Scientist: The target is the 16S rRNA (guanine(966)-N(2))-methyltransferase RsmD, from the Terrabacteria group.

Target sequence: MRIIAGKYRSRKLSTLEGLSTRPTLDQVKEAIFNSLGGYLVDMNILDVFGGSGALSLEAISRGARHSTILDSNFAAIEIIKKNASSLGVEEQLTIIHGTYNSILKKLIKEKYDIVFLDPPFRMKVIDELCIFLMENDMIAIGGYIVCEYPKEDIVQKDYDGYRIKLCRRYASSEILILEREN

Starting nanobody, numbered sequentially along the chain: QVQLVESGGGLVQAGGSLRLSCAASGSTSGFSSMGWYRQAPGKERELVAAIRSDGSTIYADSVKGRFTISRDNAKNTVYLQMNSLKPEDTAVYYCNFGRRVRDGGRSSLQRYWGKGTPVTVSS

Colleague: All the structures and binding outcomes here are computer predictions, with nothing measured.

Scientist: What do S107N and L109F do in the binder's CDR3?

Colleague: Predicted affinity falls. The binder's Leu109 rests on target Met43 and makes a backbone hydrogen bond to target Asp113, whereas phenylalanine loses both and lies against target Asp42. Position 107 only grazes the target either way. The rigid ring may fit poorly, though the two mutations can't be separated.

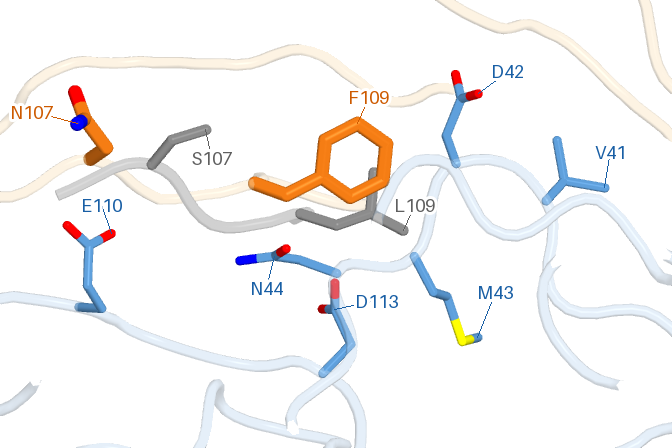
L109F and S107N near target Asp42, Met43 and Asp113, with old side chains in gray, new ones in orange and target residues in blue. Dashes in these pictures mark polar contacts in a single prediction; the discussion ignores those that don't recur across predictions.

Scientist: And R106K with S107T, in the same loop?

Colleague: Predicted affinity is about unchanged, so the starting design stays. The binder's Arg106 lies along target Lys109 to Lys111 and forms a salt bridge with target Asp137. Lysine gives up that bridge but hydrogen-bonds to the target backbone at Ile108, Asn136 and Asp137, which may compensate. The binder's Thr107 remains peripheral.

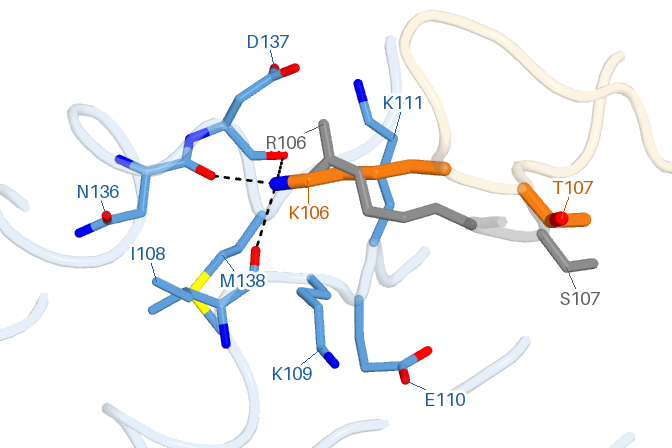
R106K and S107T beside target Ile108 to Lys111 and Asn136 to Met138.

Scientist: What about R100E and R111G, also in CDR3?

Colleague: The modelled interaction gets much weaker, and the variant has no reliable placement on the target. The binder's Arg100 normally pairs with target Asp113 and hydrogen-bonds to the backbone of target Asp42, while its Arg111 leans on target Met43. Glutamate probably clashes in charge with those aspartates, and glycine leaves no side chain to pack.

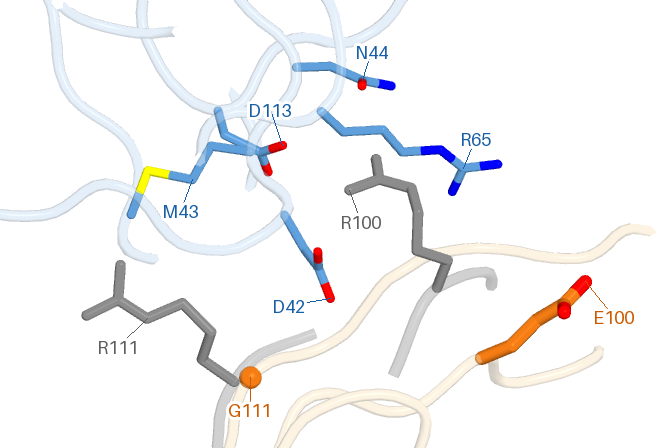
R100E and R111G, laid onto the earlier design's pose, near target Asp42, Met43 and Asp113.

Scientist: How does a variant with T57I in CDR2 and D103E in CDR3 fare?

Colleague: Predicted affinity rises, making this the best design so far. Neither position holds a lasting contact before or after, so the contacts offer no direct explanation. Elsewhere, the binder's Arg52 settles against target Gly63, and its Arg106 and Arg111 gain hydrogen bonds to the backbone of target Ile108 and Val41, respectively.

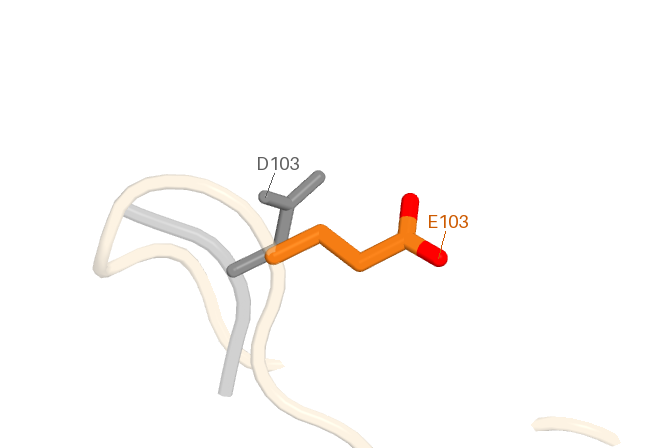
D103E, with no target residue close enough to be drawn.

Scientist: Suppose that design takes the reversion I57T together with R106K.

Colleague: Predicted affinity holds roughly level, and neither mutation is kept. Binder position 57 stays clear of the target. Lys106 again lacks arginine's salt bridge to target Asp137 but retains hydrogen bonds to the target backbone. Either long, positive side chain seems acceptable there.

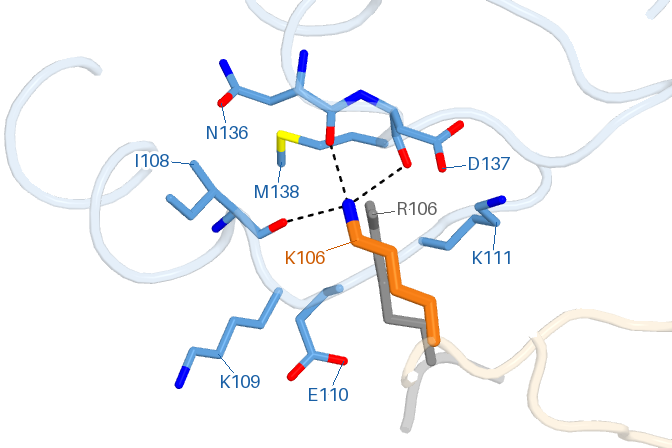
R106K among target Ile108, Lys109, Lys111, Asn136 and Asp137.

Scientist: What happens with S108K and L109P in CDR3?

Colleague: Predicted affinity is far lower. Like the serine before it, the binder's Lys108 touches target Lys111, but now two positive groups are neighbours. Pro109 leaves target Met43 for Lys111, Asp113 and Ala140, and the backbone hydrogen bond to Asp113 disappears. Proline has no amide hydrogen and restricts the loop's shape, so either mutation could be costly.

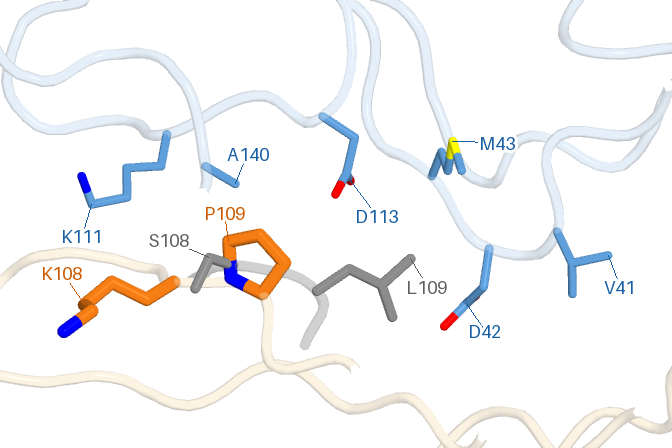
L109P and S108K near target Met43, Lys111, Asp113 and Ala140.

Scientist: And A50I in CDR2 with S108Q?

Colleague: The modelled interaction gets weaker. Binder position 50 still meets target Val41, and position 108 still meets target Lys111. However, backbone hydrogen bonds vanish between binder Leu47 and target Gly37, and between binder Leu109 and target Asp113. The larger side chains may nudge the binder out of position.

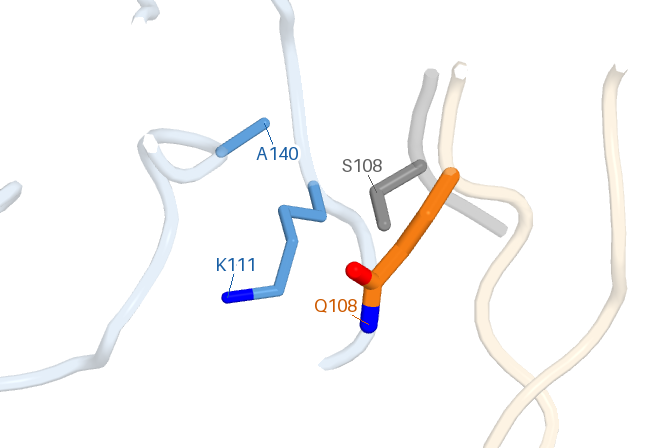
S108Q beside target Lys111 and Ala140.

Scientist: What about R52T in CDR2 with S108V?

Colleague: Predicted affinity is higher, and this becomes the best design so far. The binder's Arg52 lay against target Gly63 and hydrogen-bonded to its backbone. Threonine instead touches and hydrogen-bonds to target Lys7. The binder's Asp54 also gains a salt bridge to that lysine, and its Ser53 a hydrogen bond to target Asp42.

Removing a long, positive side chain may let CDR2 approach Lys7. Still, the binder's Val108, which only brushes target Lys111, could contribute too. The gain comes despite losing the framework salt bridge from binder Glu44 to target Lys165.

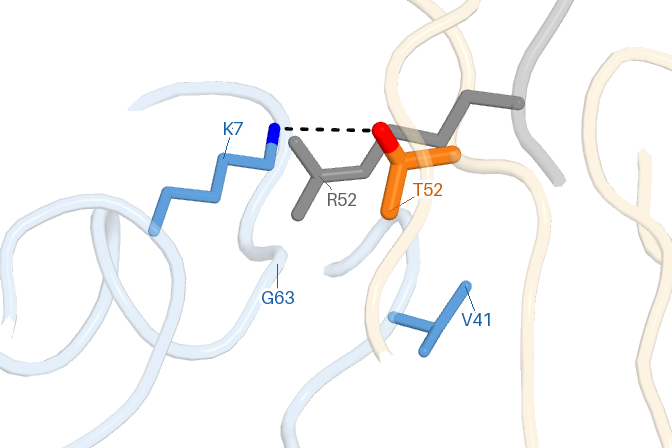
R52T near target Lys7, Val41 and Gly63, with the old binder laid onto the new pose.

Scientist: From there, what do T52L and the CDR3 mutation R102L do?

Colleague: The modelled interaction gets stronger, so both join the best design so far. The binder's Leu52 gives up threonine's hydrogen bond but spans target Lys7, Val41 and Gly63. Leucine plausibly suits this patch because valine and the carbon stem of lysine offer nonpolar surface. Binder position 102 has no persistent contact with either side chain, though an indirect effect is possible.

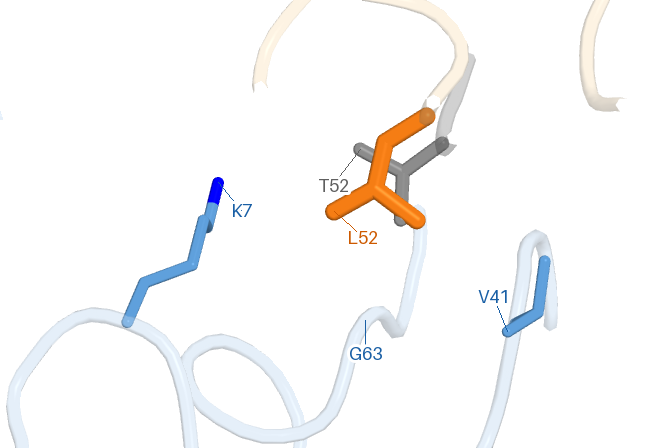
T52L with target Lys7, Val41 and Gly63.

Scientist: How about S107R with L109F?

Colleague: Predicted affinity falls sharply, and no dependable binding pose emerges. In the best design so far, the binder's Leu109 rests on target Asp42, and its Ser107 skims target Asn44 and Lys111. Arginine may be repelled by that lysine, and phenylalanine now appears in a second variant predicted to bind more weakly.

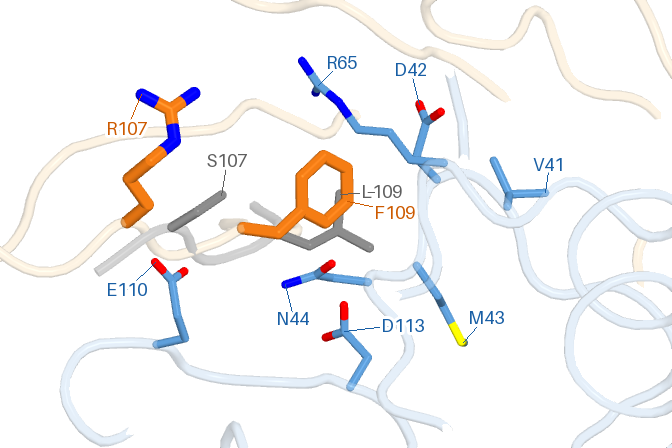
L109F and S107R near target Asp42, Asn44 and Asp113.

Scientist: What comes of S32D in CDR1 and R100N?

Colleague: Predicted affinity is much lower. The binder's Ser32 hydrogen-bonds to target Asp42 and Arg65, while aspartate holds neither, perhaps because Asp42 repels it. The binder's Asn100 still touches target Arg65 but loses the salt bridge to Asp113 and the hydrogen bond to the Asp42 backbone. It seems to lack the reach and charge for them.

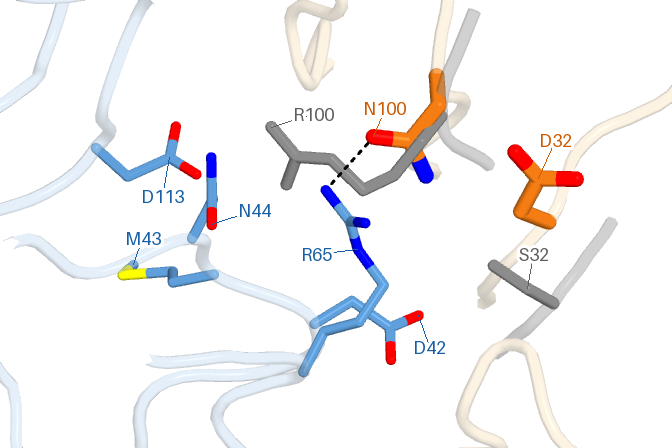
R100N and S32D near target Asp42, Arg65 and Asp113.

Scientist: And R99Y with R100T in CDR3?

Colleague: The modelled interaction gets far weaker. The binder's Arg99 had only a glancing contact with target Asp42, and tyrosine has no stable one. Thr100 keeps none of arginine's contacts, and the binder's Ser32 and Ser33 also let go of Asp42. Arg100 may help hold the neighbouring loop in place.

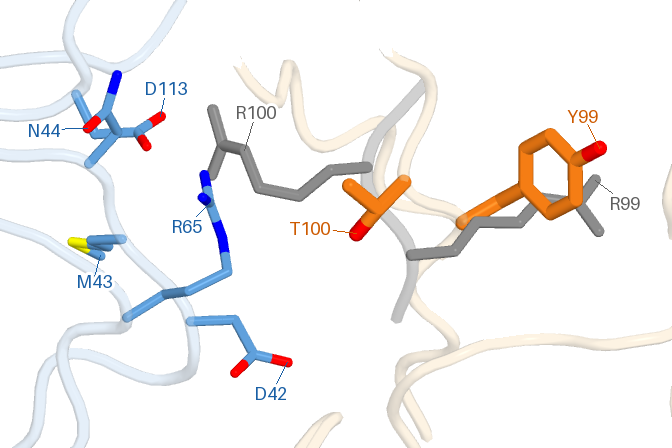
R100T and R99Y near target Asp42, Asn44, Arg65 and Asp113.

Scientist: What do S53Q and I58M do in CDR2?

Colleague: Predicted affinity hardly moves, and neither is carried forward. The binder's Gln53 lies against target Arg65, which serine only grazed. Its Met58 keeps isoleucine's contacts with target Lys7, Tyr39 and Arg62, and adds Gly63. That surface seems to accept either nonpolar side chain, with no evident reward for the extra contact.

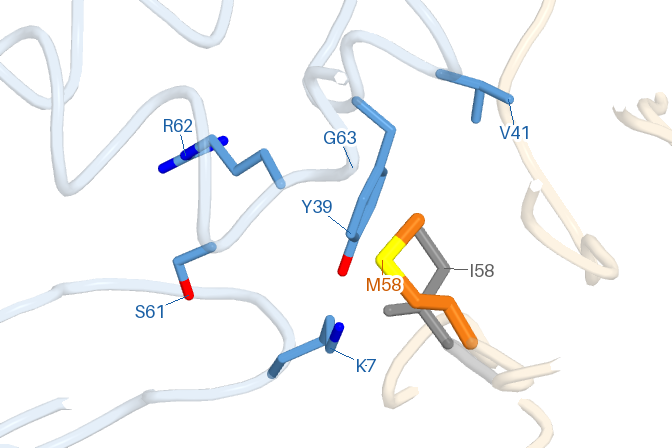
I58M among target Lys7, Tyr39, Arg62 and Gly63.

Scientist: What about S33K in CDR1 with Y59I in CDR2?

Colleague: Predicted affinity falls steeply. The binder's Ser33 sits against target Asp42, but lysine goes to target Val41 and hydrogen-bonds to its backbone without pairing with the aspartate. Binder position 59 skims target Tyr39 either way. The binder's Asp54 and Ser56 both lose target Lys7, suggesting that the longer side chain at 33 displaces CDR2, though Y59I may play a part.

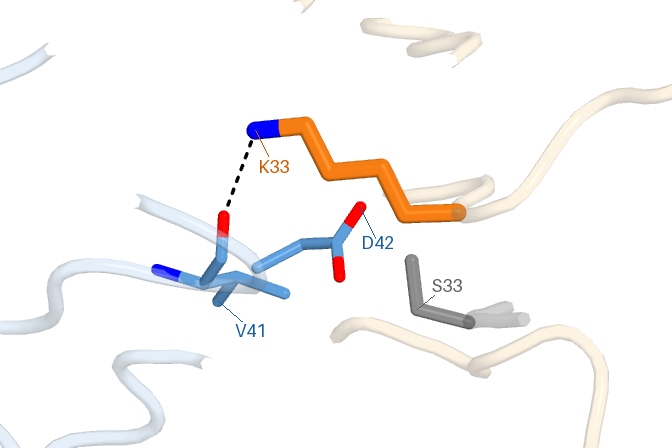
S33K beside target Val41 and Asp42.

Scientist: And D54G in CDR2 with R106G in CDR3?

Colleague: Predicted affinity is lower. Binder position 54 loses its salt bridge to target Lys7. Position 106 loses its bridge to target Asp137 and its hydrogen bonds to the target backbone, leaving only faint contact with target Lys109 and Lys111. Glycine can replace neither side chain's bonds, but the cost can't be divided between the two.

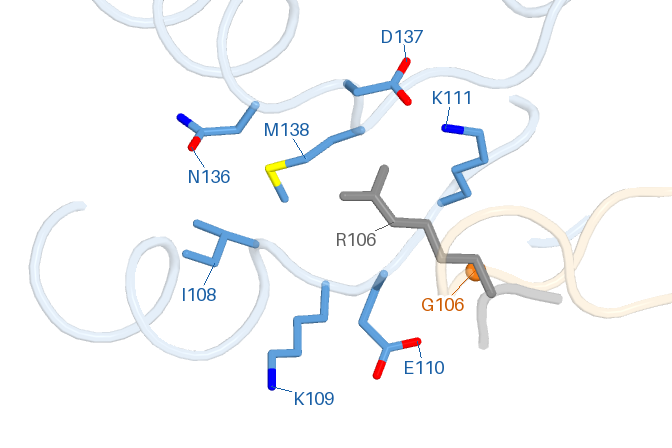
R106G near target Ile108, Lys109, Lys111, Asn136 and Asp137.

Scientist: How does L52V with R100K fare?

Colleague: The modelled interaction gets much weaker. The binder's shorter Val52 scarcely reaches target Val41, and its Asp54 and Ser56 lose target Lys7. Its Lys100 forms a salt bridge with target Asp42 instead of Asp113 and sits near the like-charged Arg65. Positive charge alone may not replace arginine's broad, hydrogen-bonding tip, though the lost leucine could matter as much.

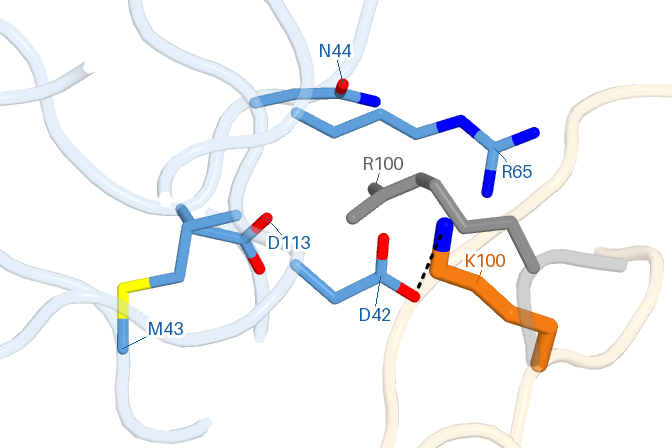
R100K near target Asp42, Arg65 and Asp113.

Scientist: Which design is best overall?

Colleague: The one carrying R52L, T57I, R102L, D103E and S108V relative to the start. Its predicted affinity is far higher than the starting design's, and its interface is modelled with confidence.

Final sequence: QVQLVESGGGLVQAGGSLRLSCAASGSTSGFSSMGWYRQAPGKERELVAAILSDGSIIYADSVKGRFTISRDNAKNTVYLQMNSLKPEDTAVYYCNFGRRVLEGGRSVLQRYWGKGTPVTVSS

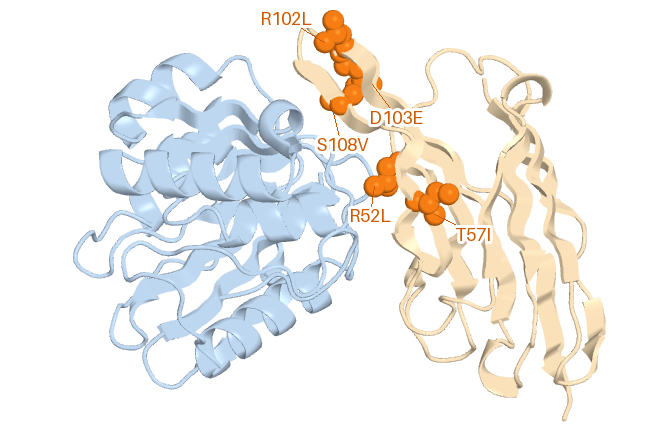
The whole final complex, with the target in pale blue, the binder in pale orange and side chains that differ from the start as orange spheres.

Scientist: So what does this target want from a binder?

Colleague: The predictions favor a binder that grips mainly the target's loops. Around target Asp42, they favor small serines at binder positions 32 and 33, leucine at 109, and arginine at 100 reaching to target Asp113. Every variant replacing Arg100 has much lower predicted affinity, although each carries another mutation too.

Around target Lys7, they favor leucine at binder position 52, aspartate at 54 for a salt bridge, serine at 56 for a hydrogen bond, and isoleucine or methionine at 58. Binder position 106 suits arginine or lysine, which can hydrogen-bond to the target backbone near Asp137, and a compact valine at 108 fits against target Lys111.

With the caution that all the mutations come in pairs, the predictions argue against an acid at binder position 32 or 100, a long side chain at 33, positive charge at 107 or 108, phenylalanine or proline at 109, and glycine in place of the salt-bridging residues at 54 and 106.